User: The target is a response regulator: MSSRDDQDTNASSPSSILLVEDNPGDARLVEEVSEDRGLADVLAIVTTGSDALDFVHQRGEYADAPPTGLVILDWHLPGVTGETVLAELNSDPATDHIPVIVTTGTVSEREVRTIYEQNANACLTKPTDPEELEEIIRAFEAFWLSAARLPPVNTGTERYSDR

The starting nanobody, numbered sequentially along its chain, is: EVQLVESGGRLVRTGGSLRLSCAASGLTSNPLFQSWFRQAPGKEREVVADINLGNGNTWHADFVKGRFTISRDNAKNTVYLQMNSLKPEDTAVYYCARLDLDSGTLEIHWGQGTQVTVSS

Here is the predicted structure of the unmutated complex.
């Protein structure tokens, strides 16, 4: 499992996206999409806030986890809540640079503003559609993982000439 | 739409310093993250440094740690890359890129790039 672990490579290698999703149906759907679209090497899924913290801090059963580059966090987790996870990540210098995108099934402008006021980096409607999830993962890959896995393809400058 | 314009790239000597700027205009309501990337001829694009626009915290790639510093000036909507102790290996086109949330959609905006050339 940890065959290509040159831990020095971890510093230069792409980070993972961590999805924290307690609903087993939603988690399974995401897992299926990631396998079908070749994203399994990028996306990790945990179902509890406690596991999310262990994954990001690479402890316990997640000691061999890749570094986390983005957390997609269900706000309404039972037990260790999304708010608790966010607060703990923001309070630790080892993790406070990691962007956290909060997802919620409840889409009100007041809730969105409250989540931002609690120092979330972004809030999105919970993706329930495989295409929406894939677009989020691709945007992350284009932005933070950069490198050959991303399409662009031609040269970056040709895309910007249309602006 | 957000537009990003890089500036400040030029020819400098080995050991020299340079500051790149990435000015943003047309800002949306929720800027999330901004990065500097670079691409040398014939090589793949690589991330140099990141800044979390929500909290100001930064990250730098190991190959530039201690030499480059990303920072921002919110009043000017500008992100900077201070580059010290430049080496010929730093020769590349430098791009800024920004991730925004606009009305529930994640958007990526790229600048057109600025050339940095480090001579012996």
């Amino acid at each position: 499992m940890s065959s290509r672990d040159d831990q020095d490579t971890n510093a230069s290698s792409p980070s993972s996206i961590l999805l924290v999703e307690d609903n087993p149906g939603d988690a399974r759907l995401v897992e299926e999409v990631s396998e079908d679209r070749g994203l399994a090497d990028v996306l990790a899924i945990v179902t509890t806030g406690s596991d999310a913290l262990d994954f990001v801090h690479q402890r316990g059963e997640y000691a061999d986890a890749p570094p986390t580059g983005l957390v997609i966090l269900d706000w309404h987790l039972p037990g260790v809540t999304g708010e608790t996870v966010l607060a703990e990540l923001n309070s630790d210098p080892a993790t406070d640079h990691i962007p956290v995108i909060v997802t919620t099934g409840t889409v009100s402008e007041r809730e969105v503003r409250t989540i931002y006021e609690q120092n979330a980096n972004a809030c999105l409607t919970k993706p329930t559609d495989p295409e929406e999830l894939e677009e989020i993962i691709r945007a992350f890959e284009a932005f933070w993982l950069s490198a050959a896995r991303l399409p662009p393809v031609n040269t970056g400058t040709e895309r910007y000439s249309d602006r | 739409e957000v537009q990003l314009v890089e500036s400040g790239g030029r020819l400098v000597r080995t050991g020299g310093s340079l500051r790149l700027s990435c000015a943003a205009s047309g800002l949306t309501s929720n800027p999330l993250f901004q990065s500097w990337f670079r691409q040398a001829p014939g090589k793949e694009r690589e991330v140099v440094a990141d800044i979390n626009l929500g909290n100001g915290n930064t990250w730098h790639a190991d190959f530039v740690k201690g030499r480059f510093t990303i920072s921002r000036d919110n009043a000017k909507n500008t992100v900077y890359l201070q580059m010290n102790s430049l080496k010929p290996e730093d020769t590349a086109v430098y791009y800024c890129a920004r991730l925004d949330l606009d009305s529930g959609t994640l958007e990526i905006h790229w600048g057109q790039g600025t050339q940095v050339t480090v001579s012996s």

Expert: All structures and binding outcomes here are predictions rather than measurements.

User: Is pairing N52→E with L106→V in the binder likely to hurt the interaction?

Expert: Yes, it is predicted to hurt. In the starting binder, N52 in CDR2 hydrogen-bonds to target N121, and L106 in CDR3 rests against target I136. The mutant has no reliable modelled placement, so its contacts are unknown, and neither mutation can be blamed alone. The starting design remains the baseline.

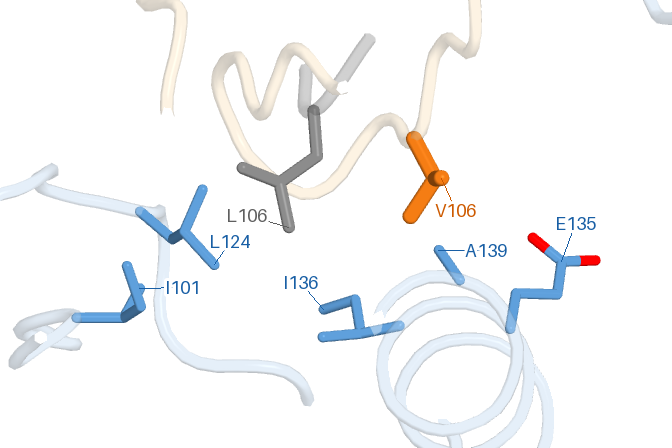
L106→V is shown near target I101, I136 and A139, with the old side chain gray, the new one orange and target residues blue. Here and below, any dashes link polar atoms that lie close in one sampled model; the description keeps to bonds found in a majority of the models.

User: How does the N57→L mutant stack up against the baseline?

Expert: Behind it in predicted binding. N57 in CDR2 lies against target loop residues D96 and H97, hydrogen-bonding to the side chain and backbone of D96. A leucine side chain cannot make such bonds, but without a trustworthy pose that explanation is tentative. The mutation is dropped.

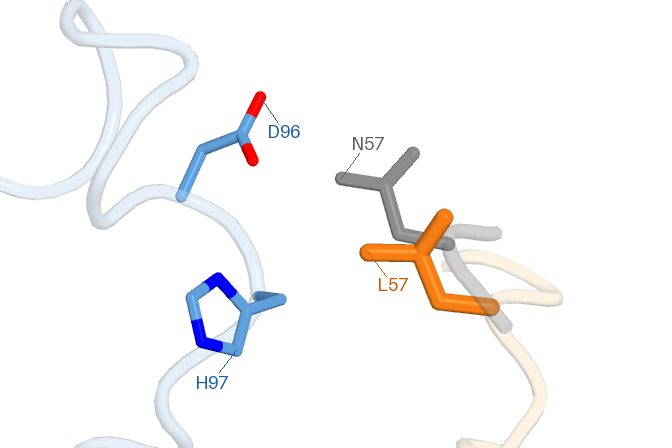
N57→L is shown beside target D96 and H97.

User: Is N57→G bad news for binding?

Expert: No, it is very good news: predicted binding is far better. Glycine only grazes target D96 and H97, but the binder repositions. Its N52 gains hydrogen bonds to the target backbone at D96 and I98, and its framework F37 meets target A147, although its L99 leaves target W144. Removing the side chain may let CDR2 settle better against this loop. This mutant becomes the baseline.

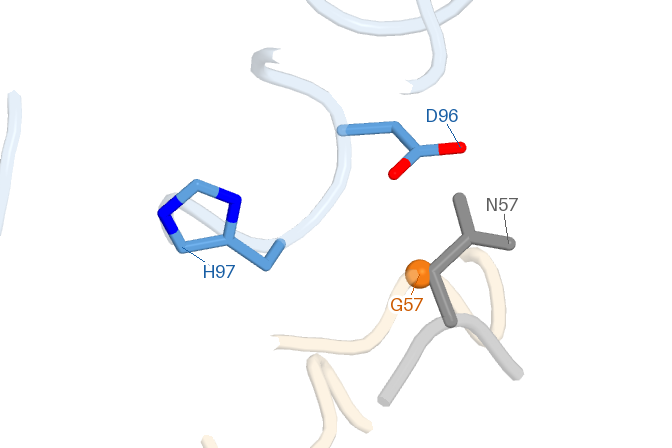
N57→G is shown with target D96 and H97.

User: True or false: F33→M together with T105→E changes binding very little.

Expert: False; modelled binding improves. In CDR1, M33 keeps the phenylalanine's contacts with target P99, F143 and W144, but not F140. In CDR3, T105 has no consistent partner, whereas E105 brushes target R159. As the pose moves, binder E107 and H109 reach target R159 and T157, while binder L99 and W110 leave target F140 and L150. Flexible methionine may suit the hydrophobic patch, but the two effects cannot be separated. Both mutations join the baseline.

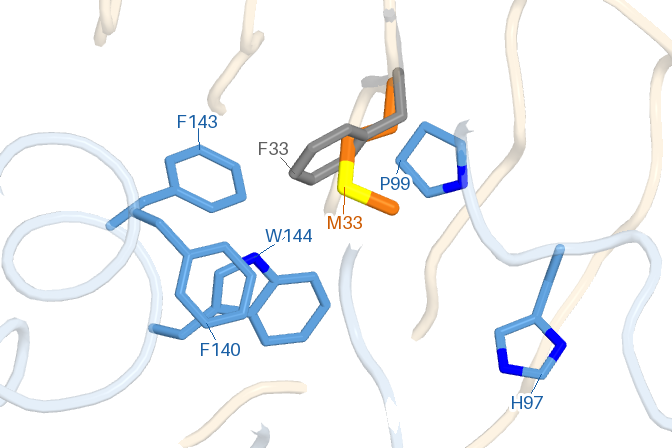
F33→M is shown among target P99, F140, F143 and W144.

User: What happens to affinity when G54→Q and N55→V are introduced?

Expert: Predicted affinity falls sharply. Binder N55 hydrogen-bonds to target N90 and the D96 backbone; valine lacks that polar group and instead lies against target Y116. Binder G54 skims target N119 and N121, while Q54 finds no lasting partner. The binder shifts, losing the hydrogen bonds from its L32 to target N121 and its N52 to target D96. Disruption of this polar network is a plausible cause, through either mutation or both. Neither is kept.

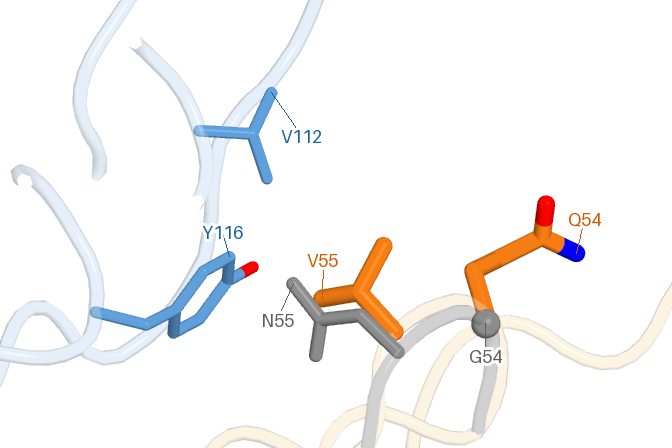
N55→V and G54→Q are shown near target V112 and Y116, with the old binder laid onto the new pose.

User: Is N30→Y plus L99→F likely to hurt the interaction?

Expert: No, predicted binding stays about the same. Binder Y30 trades the asparagine's hydrogen bond to target Y116 for packing against it, and still touches target A122. Binder F99 keeps the leucine's contact with target F143 and adds A139. The mutations could be individually neutral or could offset each other. The baseline is unchanged.

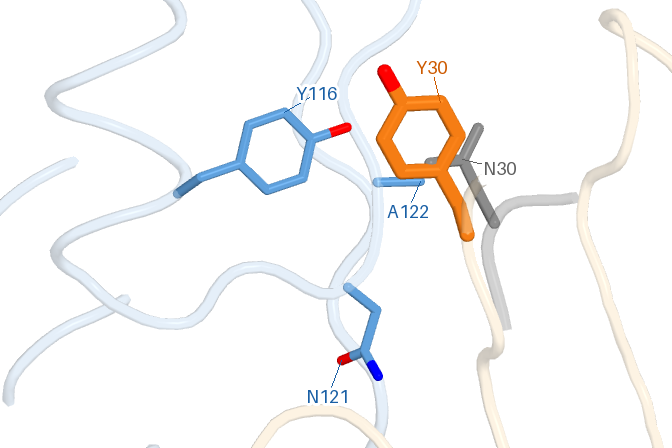
N30→Y is shown beside target Y116, N121 and A122.

User: How does the mutant with S35→Y and L106→W compare with the baseline?

Expert: It trails in computed binding. Binder Y35 adds target W144 to the serine's contact with F143. Binder W106 keeps target A139 but exchanges I136 for I101 and F140. Elsewhere, binder L99 gains target F140, while binder N30 and M33 lose target A122 and W144. The larger rings may displace their neighbours, though neither is tested alone. Both are discarded.

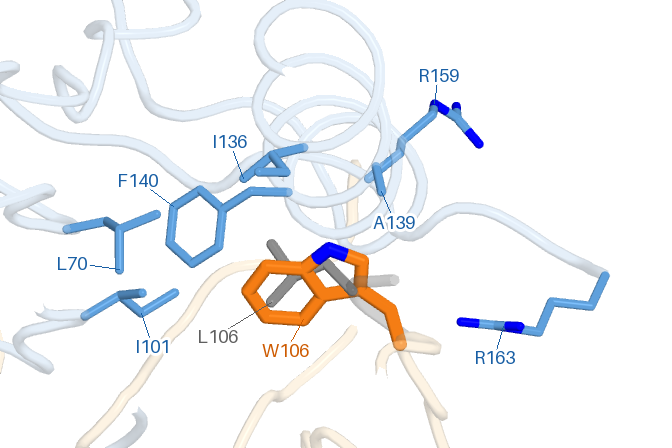
L106→W is shown among target I101, I136, A139 and F140.

User: Is L106→I bad news for binding?

Expert: Yes, predicted binding weakens. Binder L106 sits against the target helix at I136 and A139. Isoleucine instead contacts target R138, A139 and Y160, with a backbone hydrogen bond to Y160. The binder moves and gains other contacts, but its N30 and L32 lose their hydrogen bonds to target Y116 and N121. Branching closer to the backbone may fit the original site poorly. Leucine stays.

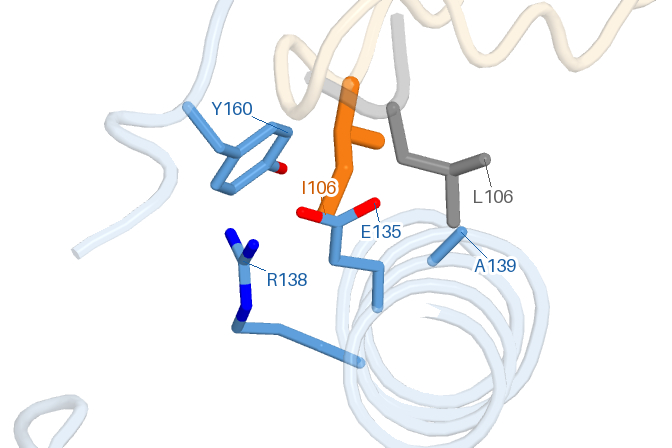
L106→I is shown near target R138, A139 and Y160, with the old binder superimposed on the new pose.

User: True or false: L53→N makes little difference to binding.

Expert: False; modelled binding deteriorates. Both side chains make only glancing contact with target N121, so the local contacts do not explain it. Binder N30 loses target Y116 and A122 while binder L99 gains target F140, suggesting an indirect effect. The baseline keeps L53.

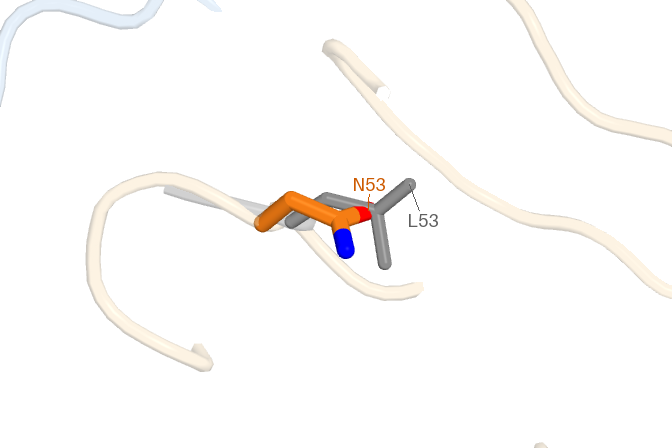
L53→N is shown with no target residue close enough to draw.

User: What does G54→Y do to affinity?

Expert: Expected affinity drops steeply. Tyrosine presses against target N119 and N121, which glycine hardly reaches. However, the pose changes and binder N55 loses target N119, even as binder L99 picks up target F140. Glutamine here also belongs to a much poorer mutant, so this part of CDR2 may need glycine's small size or backbone freedom. G54 stays.

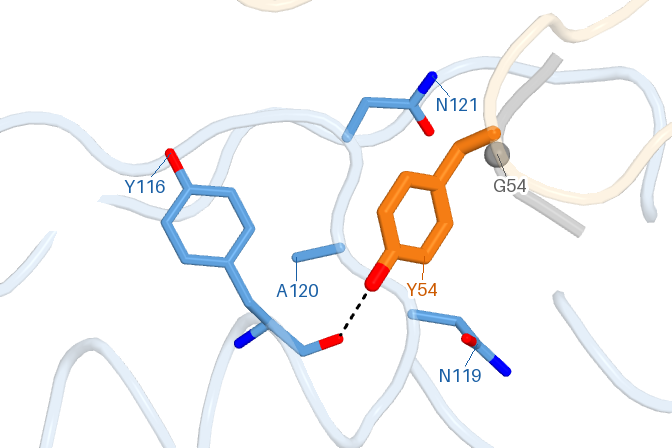
G54→Y is shown with target Y116, N119, A120 and N121.

User: Is G57→S likely to harm the interaction?

Expert: Yes, the predicted harm is large. Serine goes beyond glycine's light touch, nestling against target D96 and H97 and hydrogen-bonding to the side chain and backbone of D96. Yet binder N55 loses its packing against that aspartate. The new bonds may come at the cost of a better arrangement of the loop, and serine is not kept.

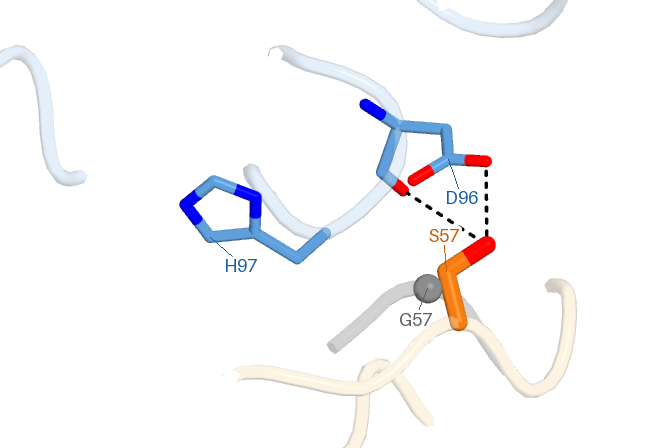
G57→S is shown next to target D96 and H97.

User: Where does G57→N combined with A97→G stand against the baseline?

Expert: Behind it in modelled binding. The restored asparagine hydrogen-bonds to target D96 again, but binder N52 loses its bond to that residue and binder N55 its packing there. Binder G97 retains little of the alanine's contact with target F143. The altered pose also puts binder E105 near the like charge of target E135. Either mutation could contribute, and neither carries forward.

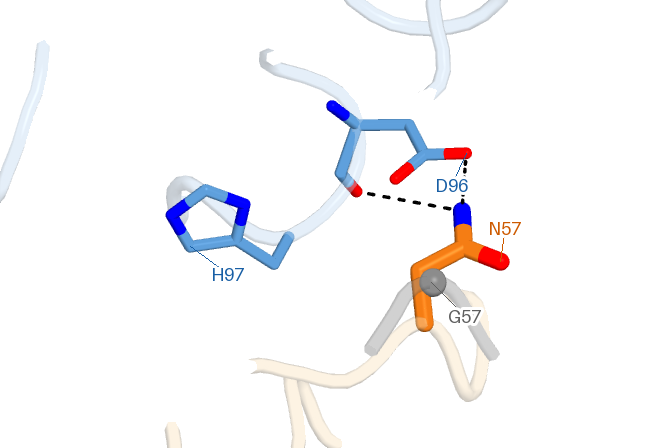
G57→N is shown alongside target D96 and H97.

User: Does G57→R spell bad news for binding?

Expert: Yes, predicted binding is far worse. Unlike glycine, arginine leans on target D96 and H97 and forms a salt bridge with D96, while binder D62 reaches target A11. But binder N52 again loses its hydrogen bond to target D96, and binder N55 its packing. Even a complementary charge seems not to repay the disturbance of those neighbours. G57 remains.

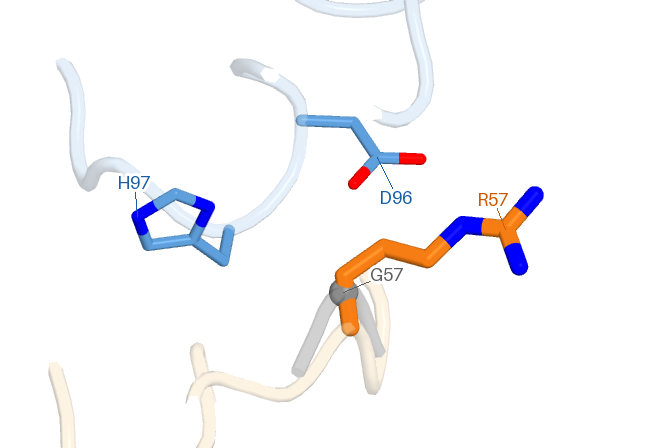
G57→R is shown facing target D96 and H97.

User: True or false: compared with the baseline, G104→W changes binding very little.

Expert: False; computed binding improves. G104 in CDR3 scarcely meets target L124. Tryptophan nestles among target strand residues I72, I101, T103 and L124, loop residue P127, and helix residues L133 and I136. It also hydrogen-bonds to the target backbone at T125. Filling this largely hydrophobic pocket probably outweighs the contacts that binder E107, H109 and Q112 lose with target R159, T157 and T155. This mutant becomes the baseline.

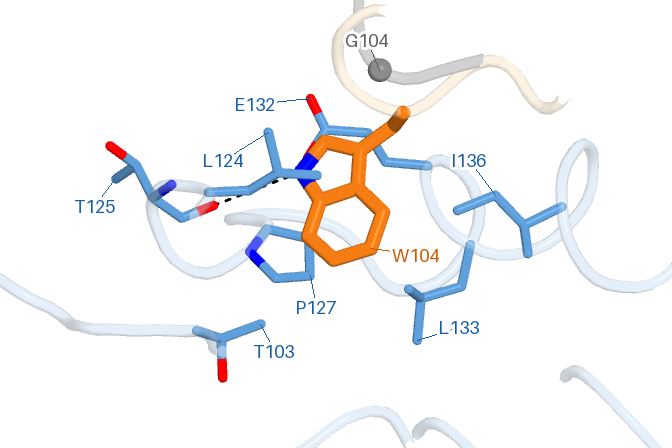
G104→W is shown among target T103, L124, T125, P127, L133 and I136.

User: What happens to affinity with I108→P?

Expert: Predicted affinity holds roughly steady. Binder I108 touches target A139 and F143, while proline keeps only F143. The pose adjusts, and binder W104 loses target I101. Proline's nonpolar ring may preserve enough of the packing, but it brings no clear advantage, so I108 stays.

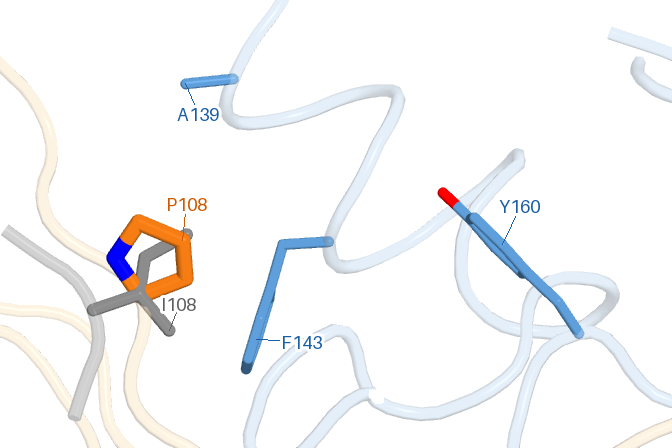
I108→P is shown near target A139, F143 and Y160.

User: Which design is best overall?

Expert: The one carrying F33→M, N57→G, G104→W and T105→E. It is predicted to bind far better than the start, with a confidently modelled interface. Its sequence is: EVQLVESGGRLVRTGGSLRLSCAASGLTSNPLMQSWFRQAPGKEREVVADINLGNGGTWHADFVKGRFTISRDNAKNTVYLQMNSLKPEDTAVYYCARLDLDSWELEIHWGQGTQVTVSS

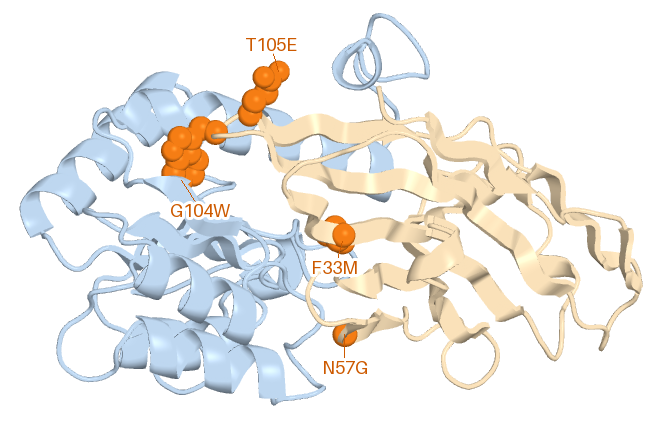
The final complex is shown with the target pale blue, the binder pale orange and the side chains that differ from the start as orange spheres.

User: What does this target want from a binder?

Expert: The predictions favor a close polar fit alongside broad hydrophobic packing. Binder asparagines N52 and N55 hydrogen-bond to the target loop backbone around D96 and to target N121 and N90. Binder N30 bonds to target Y116, and the CDR1 backbone to target N121. Glycine is preferred at binder positions 54 and 57, apparently leaving room for this network, and leucine outranks asparagine at 53.

On the hydrophobic side, the models favor tryptophan at binder position 104 for the pocket around target L124, with binder L101 alongside, and leucine at binder position 106 against target I136 and A139. Binder F37, A97, L99, I108 and W110 surround target F143, with proline tolerated at 108. Binder M33 covers target P99, though it is supported only in combination with E105.

The predictions argue against adding side chains at binder positions 54 or 57, even when they offer new packing, hydrogen bonds or a salt bridge. They also disfavor reshaping binder L106 and, on the weaker evidence of paired mutations, replacing binder N52 or N55.